# Shaping a nanobody against a Streptomyces SH3 domain-containing protein

A tyrosine on a strand, with its broad aromatic ring, is the landmark of this site on an SH3 domain-containing protein from Streptomyces.

Target sequence, possibly one domain of the protein: MKFTKRISAVAATTALLAGLGGTVGATSASAAGPCDRPSVTNNSSAYGYFLGDYHLKTAPAAECGNVASVKKGAKFYVWCAVENYYGHVWVYGRLDGTNTKGWESGDNVSYESGSLKHC

Starting nanobody: EVQLLESGGGEVQPGGSLRLSCAASGFFVILYPMSWYRQAPGKQREWVSTINFNERTEYAESVKGRFTISRDNAKNTLYLQMSSLRAEDTAVYYCAKAKGYKYDDPSGVDSWGQGTLVTVKP

That tyrosine is target Y111. Numbering runs sequentially along each chain, without an antibody scheme. Structures here are computed, and every verdict on binding is a prediction from a modeled interface score, not a measurement. Each step makes replacements in the reference, the best binder so far. The starting design has no reliable pose on the target.

## The binder's CDR loops

Step 1. What does I30→V in CDR1 do?

Prediction: It is inferior by the score, so I30 stays. Valine is one carbon smaller, but neither design is placed reliably enough for contacts to explain the result.

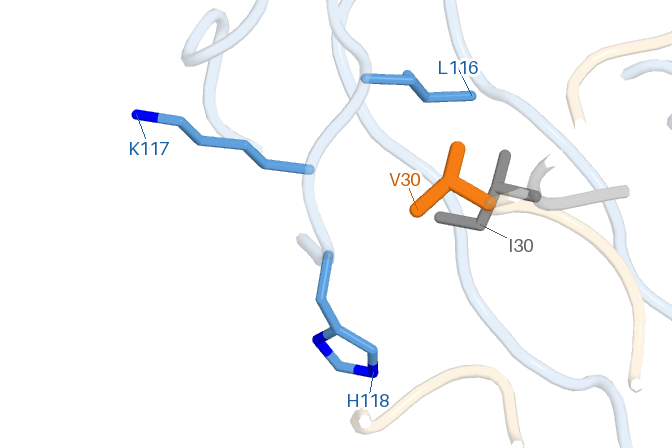
I30→V near target L116, K117 and H118, with the old side chain gray, the new one orange and target residues blue. In every panel, a dashed line is a polar contact in that particular model; the text counts only contacts that most of the models share.

Step 2. How does F53→N in CDR2 fare?

Prediction: Predicted affinity falls, and F53 stays. An aromatic ring gives way to a small polar amide, again with no dependable pose to interpret.

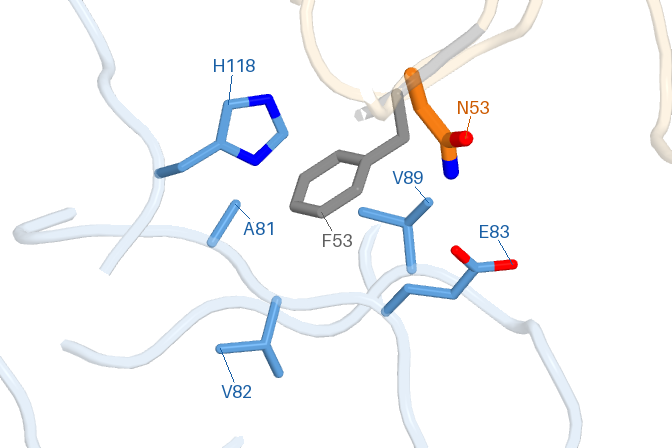
F53→N near target A81, V82, E83, V89 and H118.

Step 3. What follows from L31→V in CDR1 with Y101→M in CDR3?

Prediction: Predicted affinity rises sharply, and both replacements enter the reference. A credible pose emerges, with V31 against target V89 and G106, and M101 against target I7. Compact valine may fit where leucine cannot, though either replacement could be responsible.

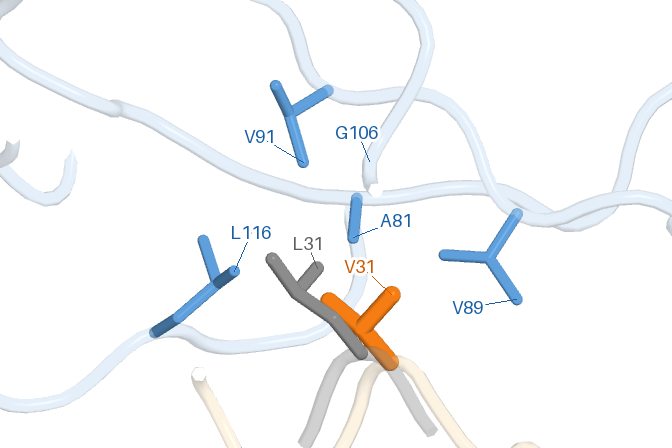
L31→V among target A81, V89, V91, G106 and L116.

Step 4. What about F28→I with I30→N, both in CDR1?

Prediction: The pair is far inferior by the score and is dropped. In the reference, F28 rests against target A46, Y111 and L116, and I30 against target loop residues L116, K117 and H118. The variant cannot be placed reliably, perhaps because this nonpolar packing is weakened.

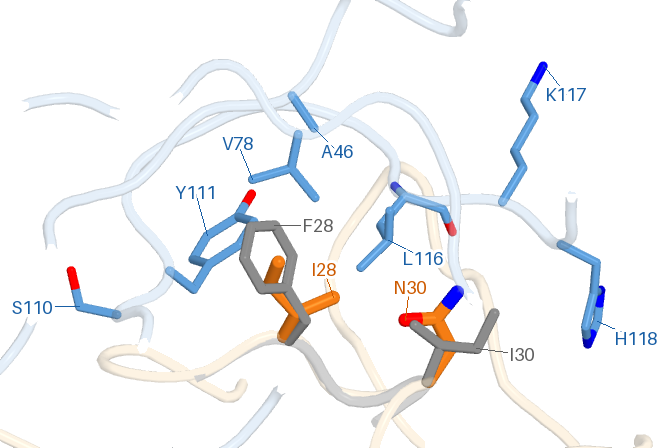
F28→I and I30→N laid onto the earlier pose, near target A46, Y111, L116 and H118.

Step 5. Does K102→R in CDR3 matter?

Prediction: The score is essentially unchanged, and K102 stays. Although the pose shifts, neither positively charged side chain keeps hold of the target, which may explain the tie.

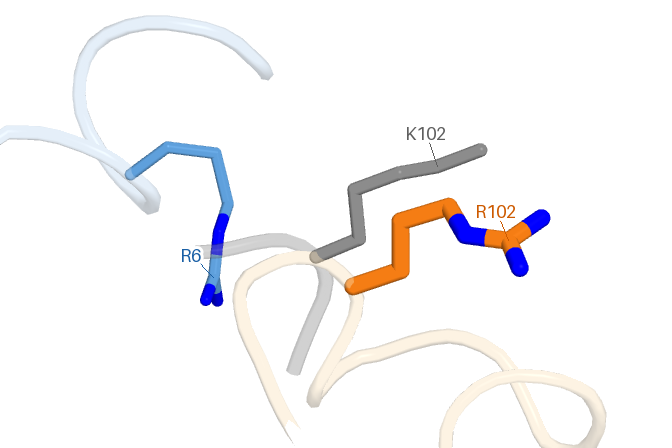
K102→R with target R6.

## The target's Y111 strand and H118 loop

Step 6. What does G26→S in CDR1 do?

Prediction: It is superior by the score and joins the reference. Serine keeps glycine's backbone hydrogen bond to the backbone of target Y111. The pose shifts, and binder F28 now also reaches target S110. Serine is less flexible than glycine, so it may help indirectly by setting the loop's shape.

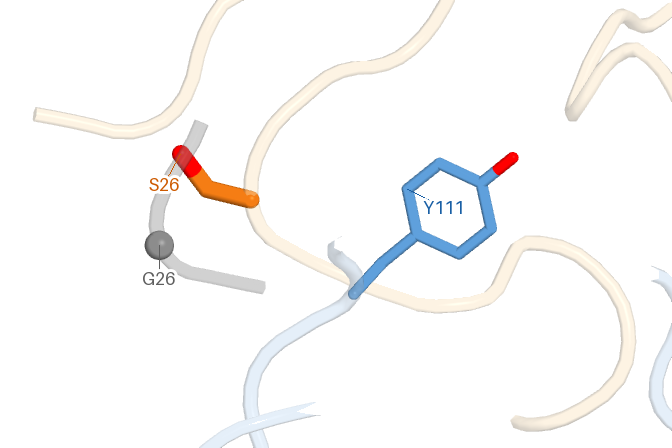
G26→S beside target Y111.

Step 7. How do N54→R in CDR2 and K102→G in CDR3 fare?

Prediction: Predicted affinity holds about level, and neither is kept. N54 only grazes target H118, whereas R54 lies against target E83 and forms a salt bridge with it. G102 brushes target K5, where K102 had no lasting contact, and the pose shifts. The salt bridge may barely repay the cost of shedding water, or the replacements may offset each other.

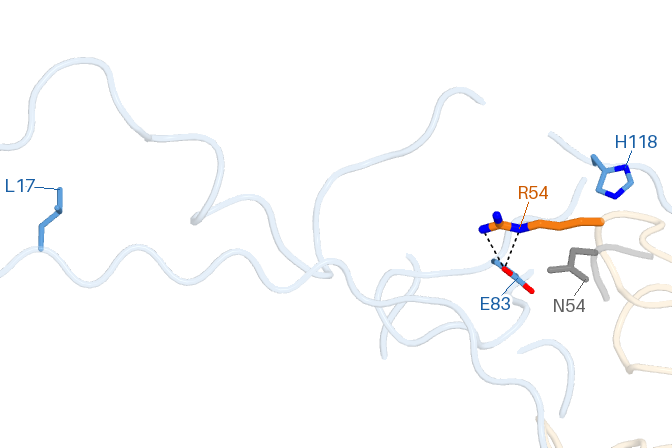
N54→R with target L17, E83 and H118.

Step 8. What happens with I30→S and N54→I?

Prediction: Predicted affinity falls steeply, so the reference stands. There, I30 lies against target L116 and H118, while N54 just reaches H118. The variant has no trustworthy pose. Losing isoleucine's nonpolar bulk at position 30 is a plausible cause, but it is not tested alone here.

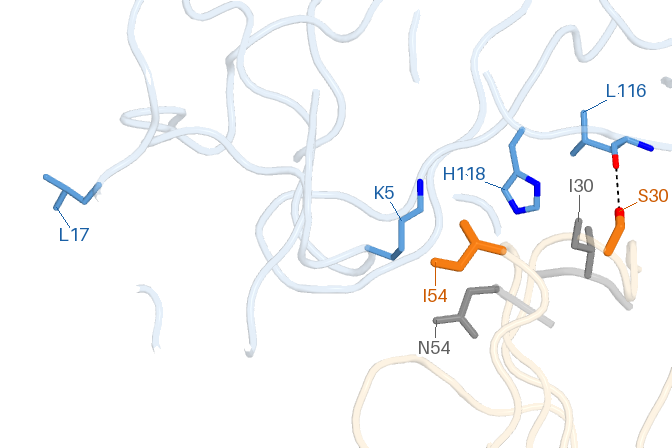
I30→S and N54→I with target K5, L17, L116 and H118.

Step 9. What comes of F28→I with T57→H in CDR2?

Prediction: By the score this is far inferior, and it is discarded. Reference F28 nestles among target A46, V78, S110, Y111 and L116, while T57 has no stable partner. No reliable pose remains. Both variants carrying I28 fare badly, suggesting that a branched chain cannot stand in for the flat ring.

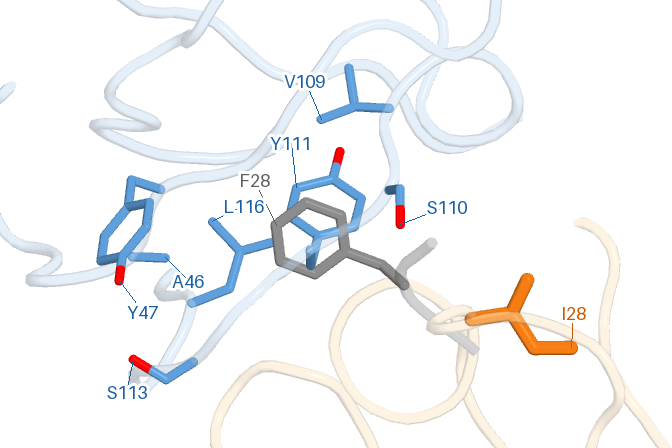
F28→I among target A46, Y47, S110, Y111 and L116.

Step 10. How does S26→V with F53→Y compare?

Prediction: Predicted affinity falls, and neither is kept. V26 preserves the backbone bond to target Y111. Like F53, Y53 covers target A81, V82, E83, V89 and H118 and hydrogen-bonds to H118, and it adds a bond to the backbone of target A81. These contacts do not explain the decline; burying a hydroxyl or branching at position 26 might carry a cost.

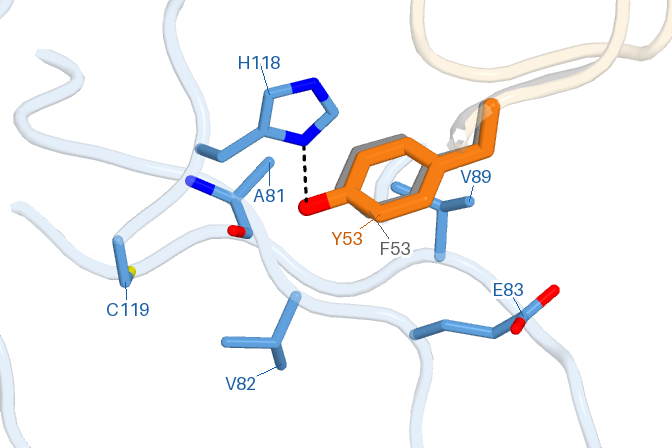
F53→Y among target A81, V82, E83, V89 and H118.

Step 11. What do N52→V and N54→S in CDR2 do?

Prediction: The pair is superior by the score and is carried forward. Position 52 makes no lasting target contact before or after, and S54 skims target H118 as N54 did. The contacts leave the gain unexplained, though an effect on the loop around binder F53 is possible.

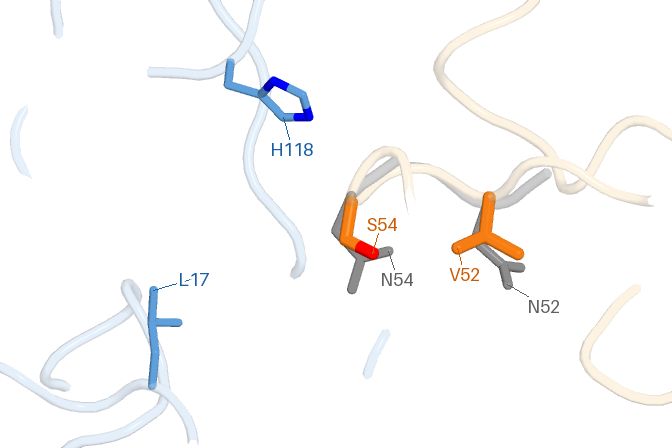
N54→S and N52→V with target L17 and H118.

## CDR1 and the surface around target V89 and L116

Step 12. What follows from S26→G with V31→A?

Prediction: A large fall in predicted affinity leaves the reference unchanged. G26 keeps the backbone bond to target Y111, but binder F28 loses target S110, mirroring step 6. A31 still meets target V89 but no longer G106. Binder Y32 gains a hydrogen bond to that glycine's backbone, apparently too little to make up for the looser packing.

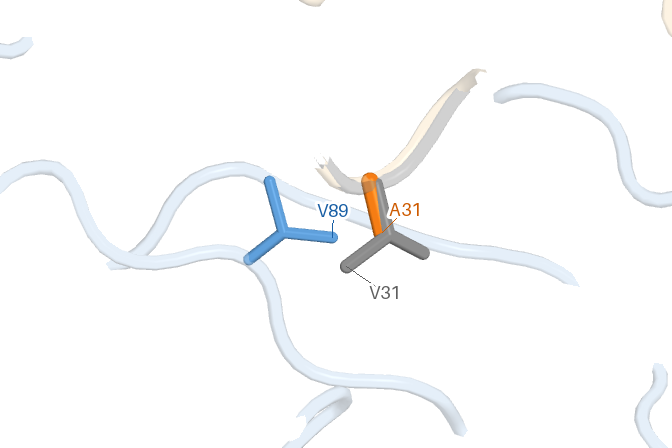
V31→A beside target V89, with the old binder laid onto the new pose.

Step 13. What about V31→A with S54→L?

Prediction: This variant is far inferior by the score and is set aside. In the reference, V31 meets target V89 and G106, and S54 lightly touches target H118. The variant's placement is uncertain. Alanine may be too small for position 31, although both of its appearances come with another replacement.

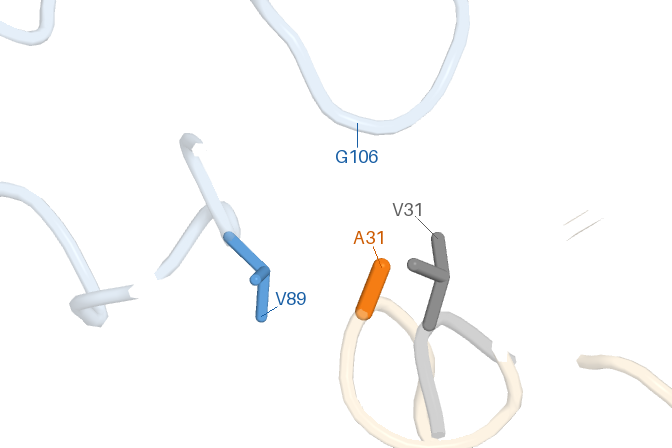
V31→A with target V89 and G106.

Step 14. How do S26→T and F27→Y in CDR1 fare?

Prediction: Predicted affinity falls sharply, and both are dropped. Reference S26 bonds to the backbone of target Y111, which F27 only grazes, and the variant lacks a convincing pose. Threonine branches near the backbone, like valine in step 10, and might distort the loop, but the new tyrosine could also contribute.

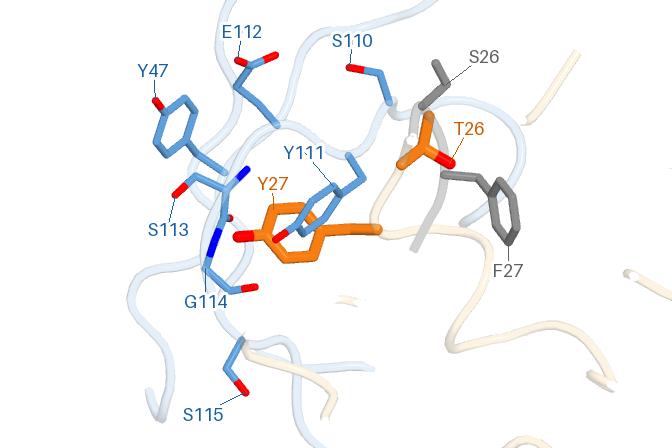
F27→Y and S26→T laid onto the earlier pose, near target Y47, S110, Y111 and E112.

Step 15. What happens with F28→M and V31→Y?

Prediction: The result is far inferior by the score, so the reference holds. The binder adopts a different pose, in which M28 makes no stable contact to replace those of F28 around target Y111. Y31 lies against target A81, V89, L116 and H118, whereas V31 met V89 and G106. The large ring may push CDR1 out of position.

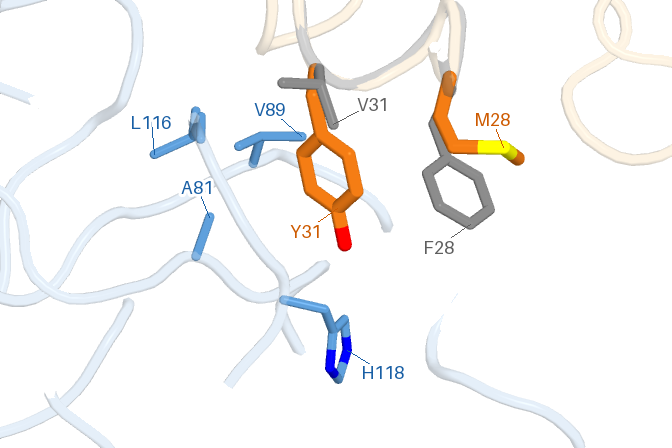
V31→Y and F28→M near target A81, V89, L116 and H118, with the old binder laid onto the new pose.

Step 16. What comes of F27→I with I30→T?

Prediction: Predicted affinity falls a long way, and neither is adopted. Position 27 stays at the fringe of target Y111. I30 spans target L116, K117 and H118, but T30 contacts only L116, adding a hydrogen bond to its backbone. Together with the valine, asparagine and serine variants, this suggests that position 30 needs both reach and nonpolar surface.

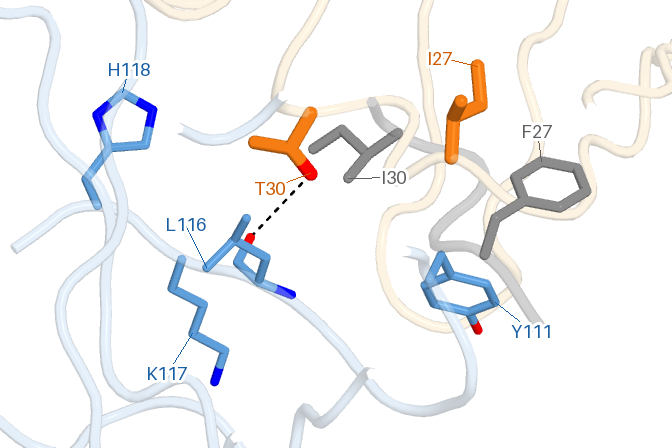
I30→T and F27→I with target Y111, L116, K117 and H118.

Step 17. How does F28→N with V31→H compare?

Prediction: It is far inferior by the score, and the reference remains. Reference F28 sits in the patch around target V78 and Y111, and V31 against target V89 and G106. With polar side chains at both positions, no dependable pose is found, plausibly because these surfaces are largely nonpolar.

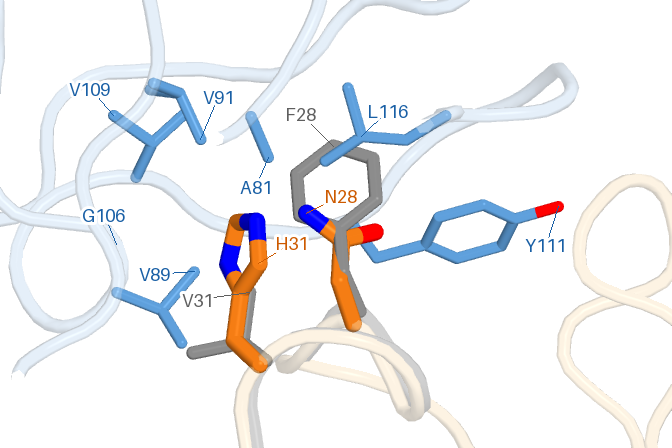
V31→H and F28→N laid onto the earlier pose, near target V89, G106, Y111 and L116.

## The whole interface

The best design is the one from step 11, carrying G26→S, L31→V, N52→V, N54→S and Y101→M. It is far superior to the start by the score, and its interface is predicted with confidence.

Final sequence: EVQLLESGGGEVQPGGSLRLSCAASSFFVIVYPMSWYRQAPGKQREWVSTIVFSERTEYAESVKGRFTISRDNAKNTLYLQMSSLRAEDTAVYYCAKAKGMKYDDPSGVDSWGQGTLVTVKP

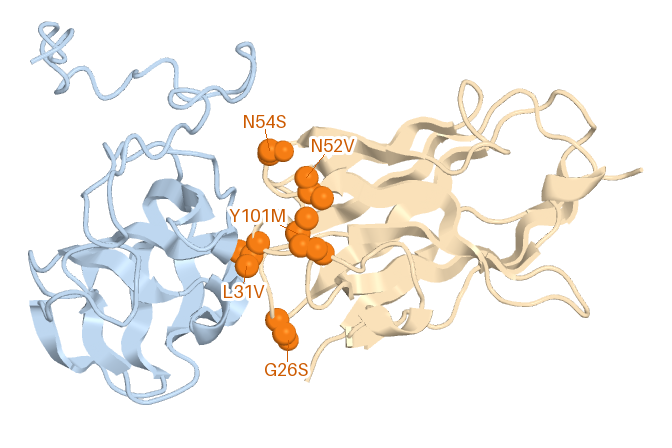
The final complex, with the target pale blue, the binder pale orange and side chains that differ from the start as orange spheres.

The predictions favor a binder built around close nonpolar packing. In CDR1, that means phenylalanine at 28 for the patch around target V78, Y111 and L116, isoleucine at 30 along target L116 to H118, and compact valine at 31 against target V89 and G106. In CDR2, they favor phenylalanine at 53, across target A81 to E83, V89 and H118, with binder E55 also resting on H118. V52 and S54 are favored as a pair.

Hydrogen bonds surround this modeled core. Serine is preferred at 26, whose backbone pairs with target Y111, and binder Y32 bonds to target D107. From the framework, N73 bonds to the backbone of target L116, while N76 leans on target Y111.

The predictions argue against losing the ring at 28 or 53, smaller or polar residues at 30, much smaller or larger ones at 31, and branching at 26, although most of this evidence comes from paired replacements. An added hydrogen bond or salt bridge does not ensure higher predicted affinity, especially when packing is lost along the way.